Engineer: An arginine on a loop of our target, an Actinomycetes DUF4440 domain-containing protein, hydrogen-bonds to a stretch of the nanobody's CDR3 backbone.

The target sequence is: MSTQSQESQESQEFHELYRRHVQYVLDGNVEASLADMAQENIPQVFRGVTVPRGKVDSLRVVDIRREGATWVGETVYDTPDGRIGLRSVWESRDGSWKAAALENFPPEAGD

The starting nanobody is: EVQLLESGGGEVQPGGSLRLSCAASGFTGSVLLSSWYRQAPGKQREWVSTILSGGTTYYAESVKGRFTISRDNAKNTLYLQMSSLRAEDTAVYYCAKLAPLSDDSIGRPIIYWGQGTLVTVKP

Structure prediction before any mutation:
């Protein structure tokens, strides 16, 4: 059995999904970006979190990593009103990865 | 000032139907999504259904096939059509909307809550 092959394929699939997700954010496609979220988590997921609300000027994916049963994506968004570091934690829902938690991180530490 | 006012609750026999309404006013920016929640006596508030700004809908498994979320944007009103009601559906139902504080490119979305409307399904 190929647990290693399955993990490599899952990693490829998540990287593609995550880059598509951040592209929705870059393009201001709010509907598509919200559809990537776990809907049952939405009240809590935004509590205390600063997010891009529409168009952004640019983005930089800082990291994409597996953490146990989850995937984590970290992206810095540059917007006209400021820079946002946004970490998303993705969980499997019926065979799809959905963003289940969000938190901010400093967009640059020590320049 | 944002206001969400639920109506349409009441008492109903098992198997019956009700339509809840949530009239919204005072939003200055776009609403990202609208949801229904419920809280039974002594229980935590639980998510029931969501409709996104583009019309996509989601349902908790416990209500799927029995409840329908919809909206009338011209009237700024959100609906929940409930059918095949059961005793476990007895709860105060709350309308919620997620919206940004402003239309700037960056923000902290706020969840706005209504005051609730009671649905009682008789034993």
């Amino acid at each position: 059995m190929s647990t290693q092959s399955q993990e490599s394929q899952e990693s490829q699939e998540f990287h593609e999904l995550y880059r598509r997700h951040v592209q929705y954010v870059l393009d201001g496609n709010v509907e598509a970006s919200l559809a990537d979220m776990a809907q049952e988590n939405i009240p809590q997921v935004f509590r205390g979190v600063t997010v891009p609300r529409g168009k952004v000027d640019s983005l930089r994916v800082v990291d994409i990593r597996r953490e146990g049963a989850t995937w984590v994506g970290e992206t810095v968004y540059d917007t006209p009103d400021g820079r946002i570091g946004l970490r998303s934690v993705w969980e499997s829902r019926d065979g799809s990865w959905k963003a289940a938690a969000l938190e901010n991180f400093p967009p640059e530490a020590g320049d | 000032e944002v206001q969400l006012l639920e109506s349409g609750g009441g008492e109903v026999q098992p198997g019956g139907s009700l339509r809840l309404s949530c009239a919204a006013s005072g939003f200055t920016g776009s609403v990202l999504l609208s949801s229904w929640y419920r809280q039974a006596p002594g229980k935590q508030r639980e998510w029931v259904s969501t409709i996104l700004s583009g019309g996509t809908t989601y349902y908790a498994e416990s209500v799927k096939g029995r409840f329908t979320i919809s909206r009338d944007n011209a009237k700024n009103t959100l609906y929940l059509q409930m059918s095949s009601l059961r005793a476990e559906d007895t709860a105060v139902y709350y309308c919620a909307k997620l919206a940004p504080l402003s239309d700037d490119s960056i923000g902290r979305p706020i969840i706005y809550w209504g005051q609730g409307t009671l649905v009682t399904v008789k034993p």

Analyst: That is target Arg53, with each chain numbered sequentially rather than by an antibody scheme. Every structure and binding outcome we discuss comes from computational prediction, not measurement. Each design is compared with its parent, the best design up to that point.

Engineer: In the binder's CDR3, Leu98 rests against target Phe46. What does Leu98→Ile do?

Analyst: It ranks about the same, so the parent stays. Isoleucine only grazes target Ile42 and Phe46, but keeping the position hydrophobic may be enough.

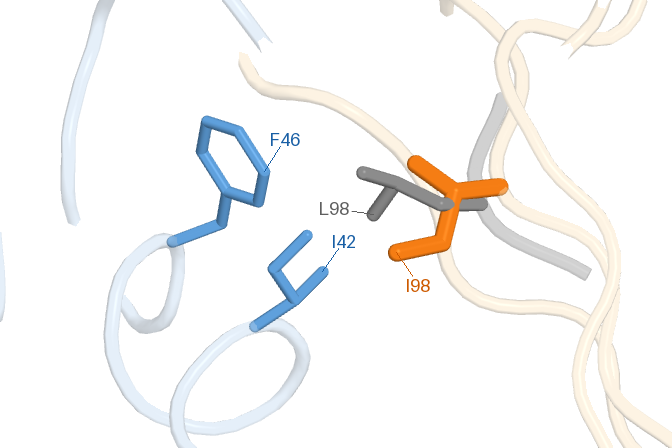
Leu98→Ile beside target Ile42 and Phe46, with the old side chain gray, the new one orange and target residues blue. Here and below, any dashes link polar atoms that lie close in one sampled model; the description keeps to bonds found in a majority of the models.

Engineer: And Arg108→His, where the CDR3 arginine lies against target Gly48?

Analyst: The modelled interaction holds steady, and arginine stays. Histidine contacts target Thr50 and hydrogen-bonds to it, apparently an even trade.

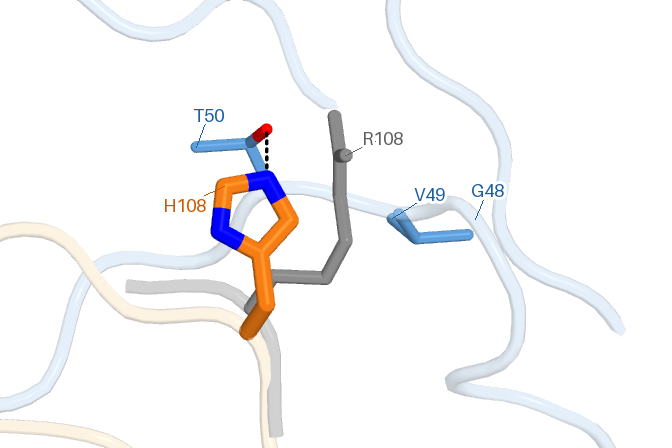
Arg108→His with target Gly48, Val49 and Thr50.

Engineer: What about Arg108→Leu, at that same contact with target Gly48?

Analyst: It ranks level with the parent and is not adopted. Leucine lies against target Gly48 and Val49, and the positive charge seems dispensable.

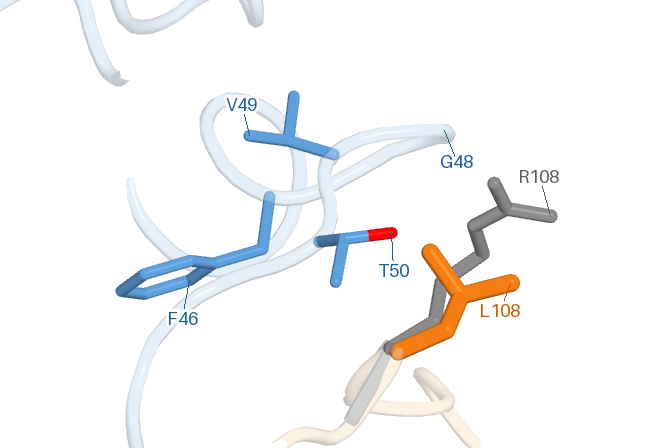
Arg108→Leu with target Phe46, Gly48, Val49 and Thr50.

Engineer: Leu32 in CDR1 just brushes target Val30 and Leu34. How does Leu32→Phe fare?

Analyst: Predicted binding is essentially unchanged, so leucine remains. The ring makes the same glancing contacts, so its extra bulk probably buries little.

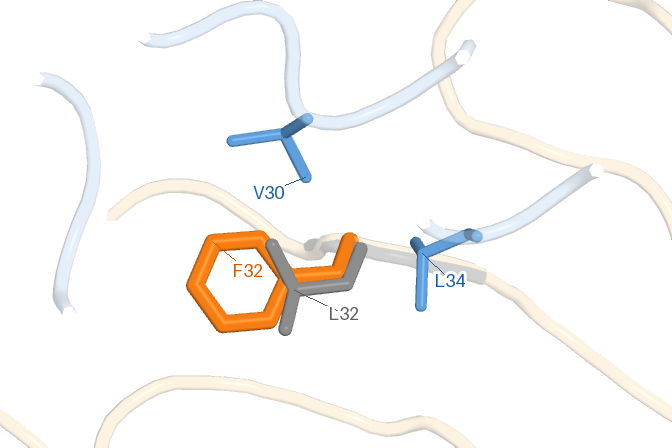
Leu32→Phe near target Val30 and Leu34.

Engineer: Ser105 in CDR3 hydrogen-bonds to target Thr79 and Asp81, and backbone to backbone with Arg53. What happens with Ser105→Met?

Analyst: The ranking hardly moves, and the parent stands. Methionine finds no consistent partner, and binder Ser102, Asp103 and Asp104 lose their backbone hydrogen bonds to target Arg53, while binder Arg108 gains contact with target Thr50. The contacts do not explain why those losses cost so little.

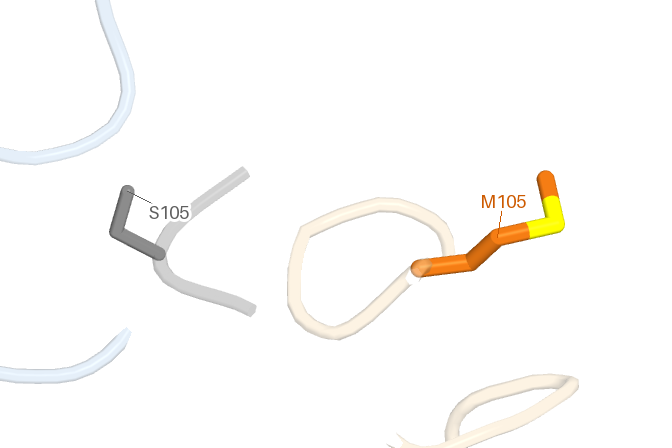
Ser105→Met, with the old binder laid onto the new pose and no target residue near enough to draw.

Engineer: Back at the arginine beside target Gly48, what about Arg108→Asn?

Analyst: It ranks much like the parent, which we keep. Asparagine only skims target Phe46, Gly48 and Val49, suggesting that little depends on this side chain.

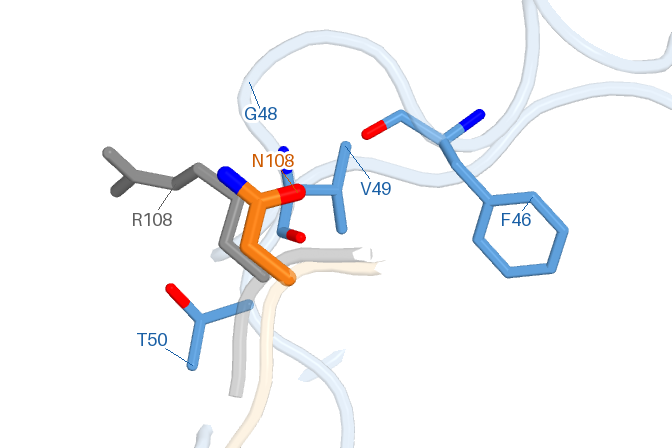
Arg108→Asn with target Phe46, Gly48, Val49 and Thr50.

Engineer: Leu98→Glu replaces the leucine against target Phe46. What is the result?

Analyst: This is expected to be a far weaker binder, and it is dropped. It cannot be placed reliably on the target. Since isoleucine is tolerated, the likely problem is burying a charge against a nonpolar surface.

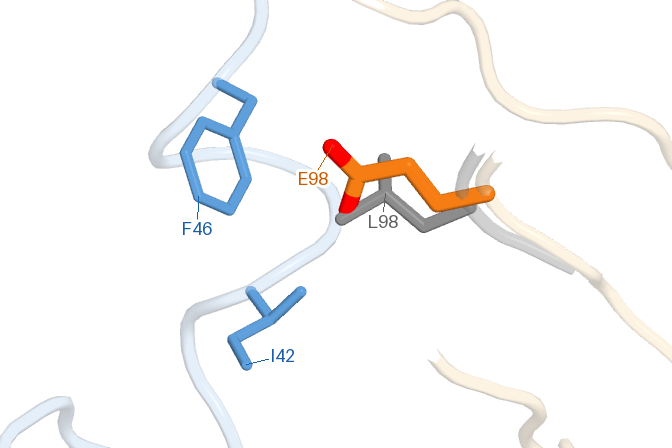
Leu98→Glu laid onto the earlier design's pose, with target Ile42 and Phe46.

Engineer: The binder's own Thr50, in CDR2, lightly touches target Gln39. What does Thr50→Tyr give?

Analyst: The modelled interface deteriorates sharply, so threonine stays. No dependable binding geometry emerges. The large aromatic ring may simply lack room here.

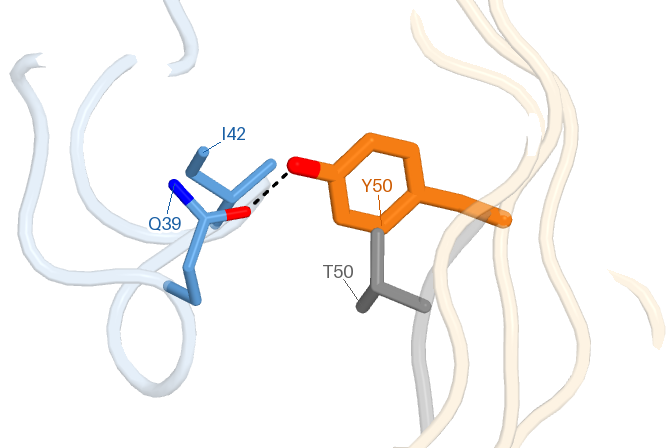
Binder Thr50→Tyr with target Gln39 and Ile42.

Engineer: The backbone of CDR2's Gly54 hydrogen-bonds to target Glu31. How about Gly54→Glu?

Analyst: It ranks worse and is set aside. Its placement on the target is uncertain. The added carboxylate may repel Glu31, or the loop may need backbone angles that favor glycine.

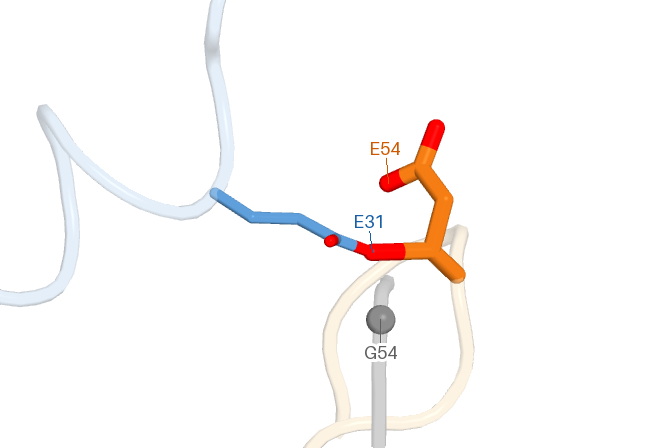
Gly54→Glu with target Glu31.

Engineer: Pro100 in CDR3 sits against target Arg53. What follows from Pro100→Leu?

Analyst: The modelled interaction gets much stronger, and this design becomes the parent. Leucine still meets Arg53, and binder Asp104 now presses against target Asp81. Binder Ser102 and Asp103 give up their backbone hydrogen bonds to Arg53, and binder Arg108 leaves target Gly48. Leucine may cover the arginine's hydrocarbon stem better, or removing proline's constraint may let the loop settle.

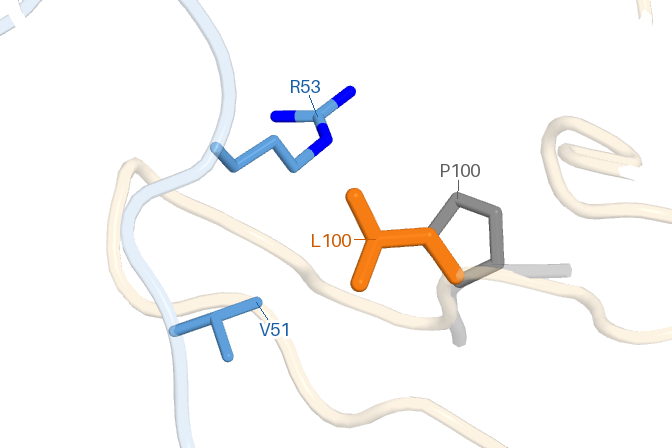
Pro100→Leu with target Val51 and Arg53.

Engineer: In this parent, CDR3's Gly107 shares a backbone hydrogen bond with target Val51. What does Gly107→Arg do?

Analyst: It ranks far worse, so glycine is retained. Arginine keeps that bond, lies against target Arg53 and Ile84, and hydrogen-bonds to Thr79, while binder Arg108 meets target Gly48 and Val49. However, binder Asp104 and Ser105 lose their backbone bonds to Arg53, and Asp104 its packing against target Asp81. A bulky positive side chain beside Arg53 plausibly repels it and displaces the loop, outweighing the added contacts.

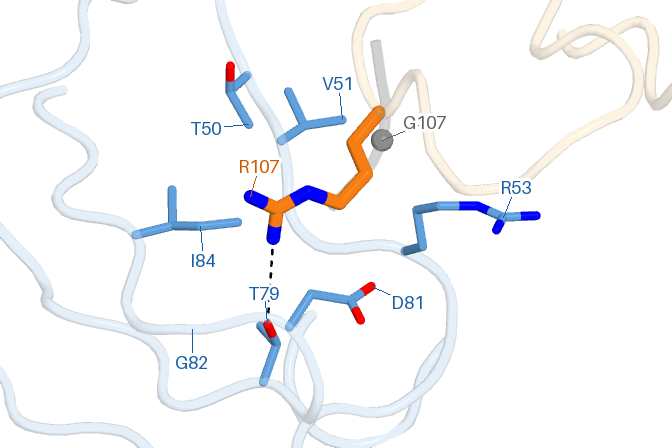
Gly107→Arg with target Val51, Arg53, Thr79, Asp81 and Ile84.

Engineer: Ile106 in CDR3 now nestles among target Thr50, Asp81, Gly82 and Ile84. What about Ile106→Asn?

Analyst: The modelled interaction gets weaker, and the substitution is rejected. Asparagine merely brushes target Thr50 and Arg53. Binder Asp104 loses its contacts with target Arg53 and Asp81, although binder Arg108 picks up target Gly48 and Val49. A polar amide probably cannot replace isoleucine as a hydrophobic anchor.

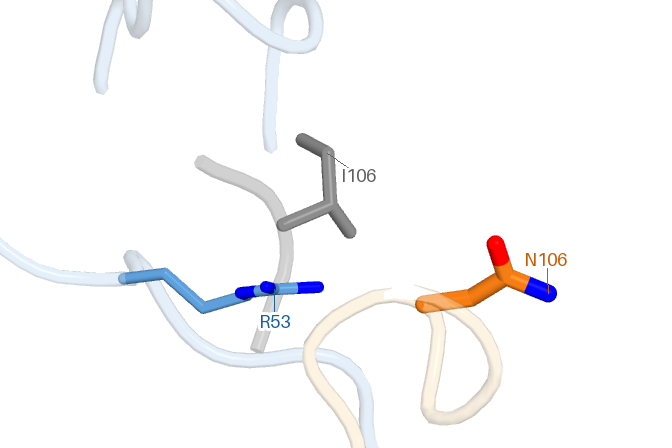
Ile106→Asn with target Arg53, the old binder laid onto the new pose.

Engineer: And Ile106→Arg, against that same patch?

Analyst: This too is expected to be a weaker binder, so isoleucine stays. Arginine scarcely reaches target Thr50, binder Asp104 parts from target Asp81, and binder Ser105 loses its backbone bond to target Arg53. Both replacements point to a need for nonpolar packing here.

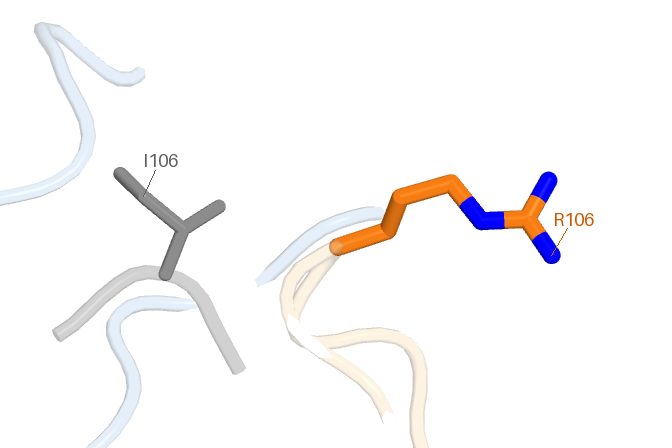
Ile106→Arg, with the old binder laid onto the new pose and no target residue near enough to draw.

Engineer: CDR3's Asp104 bonds to target Arg53 through its backbone and touches target Asp81, another negative charge. How does Asp104→Ser compare?

Analyst: The modelled interface is about as good as before, and the parent is unchanged. Serine preserves both contacts without the charge pairing, so that repulsion apparently costs little.

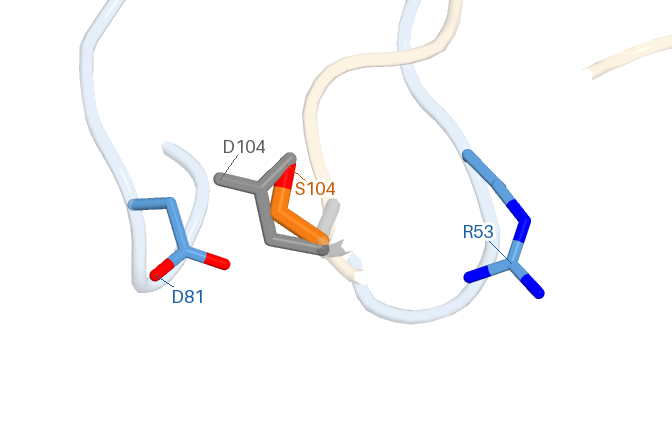
Asp104→Ser with target Arg53 and Asp81.

Engineer: What of Leu32→Gln, where the CDR1 leucine grazes target Val30 and Leu34?

Analyst: There is no appreciable change in rank, so it is not carried forward. Glutamine touches both just as lightly. Together with phenylalanine, it suggests a tolerant position at the rim.

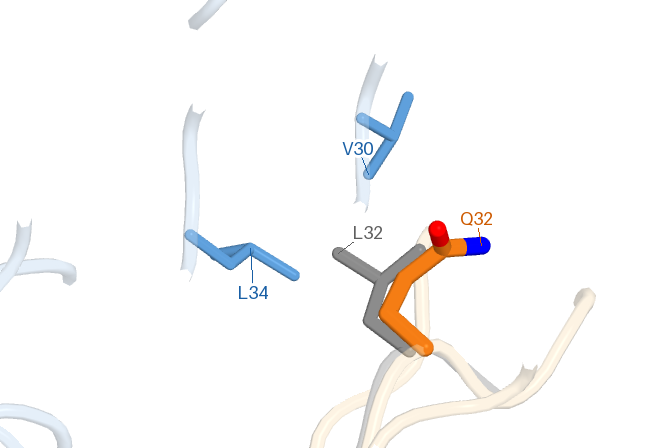
Leu32→Gln near target Val30 and Leu34.

Engineer: Tyr58 in CDR2 leans on target Gln39. What does Tyr58→Phe bring?

Analyst: The modelled interface improves, making this the new parent. Phenylalanine contacts target Ala35 as well as Gln39, and binder Gly55 gains a backbone hydrogen bond to target Glu31. Without the hydroxyl, the ring may fit more closely against the helical surface.

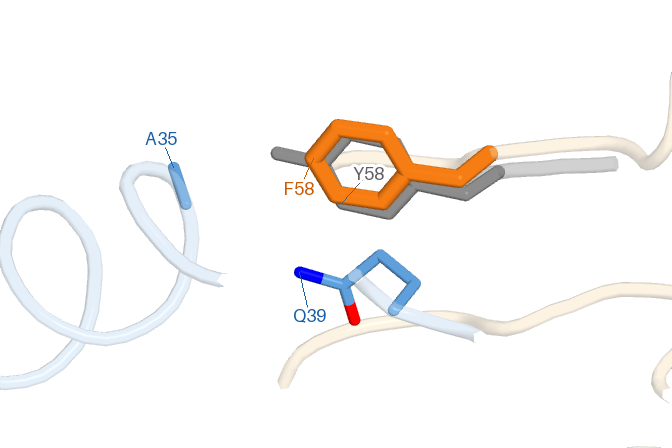
Tyr58→Phe with target Ala35 and Gln39.

Engineer: Which design is best overall?

Analyst: Pro100→Leu/Tyr58→Phe, which ranks far better than the start and has a confidently predicted interface.

Its sequence is: EVQLLESGGGEVQPGGSLRLSCAASGFTGSVLLSSWYRQAPGKQREWVSTILSGGTTFYAESVKGRFTISRDNAKNTLYLQMSSLRAEDTAVYYCAKLALLSDDSIGRPIIYWGQGTLVTVKP

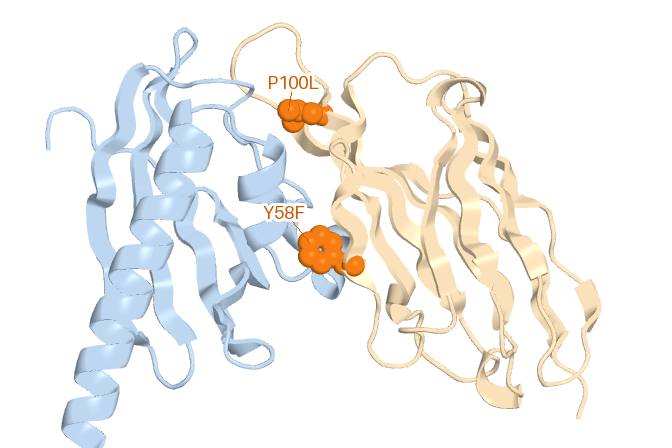
The final complex, with the target pale blue, the binder pale orange and the side chains from Pro100→Leu/Tyr58→Phe as orange spheres.

Engineer: So what does this target want from a binder?

Analyst: The predictions favor well-fitted nonpolar side chains: binder Leu100 on target Arg53, binder Phe58 on target Ala35 and Gln39, binder Ile106 in the patch around target Ile84, and leucine or isoleucine at binder position 98, by target Phe46. They also favor keeping binder Gly54 and Gly107, whose backbones bond to target Glu31 and Val51, and the compact threonine at binder position 50. Framework Tyr37 and Trp47 contact the target too, but no design tests them.

Binder positions 32, 104, 105 and 108 tolerate the replacements tried, without gain. The predictions argue against a negative charge at binder position 98 or 54, a large ring at 50, arginine at 107, and a polar or charged side chain at 106.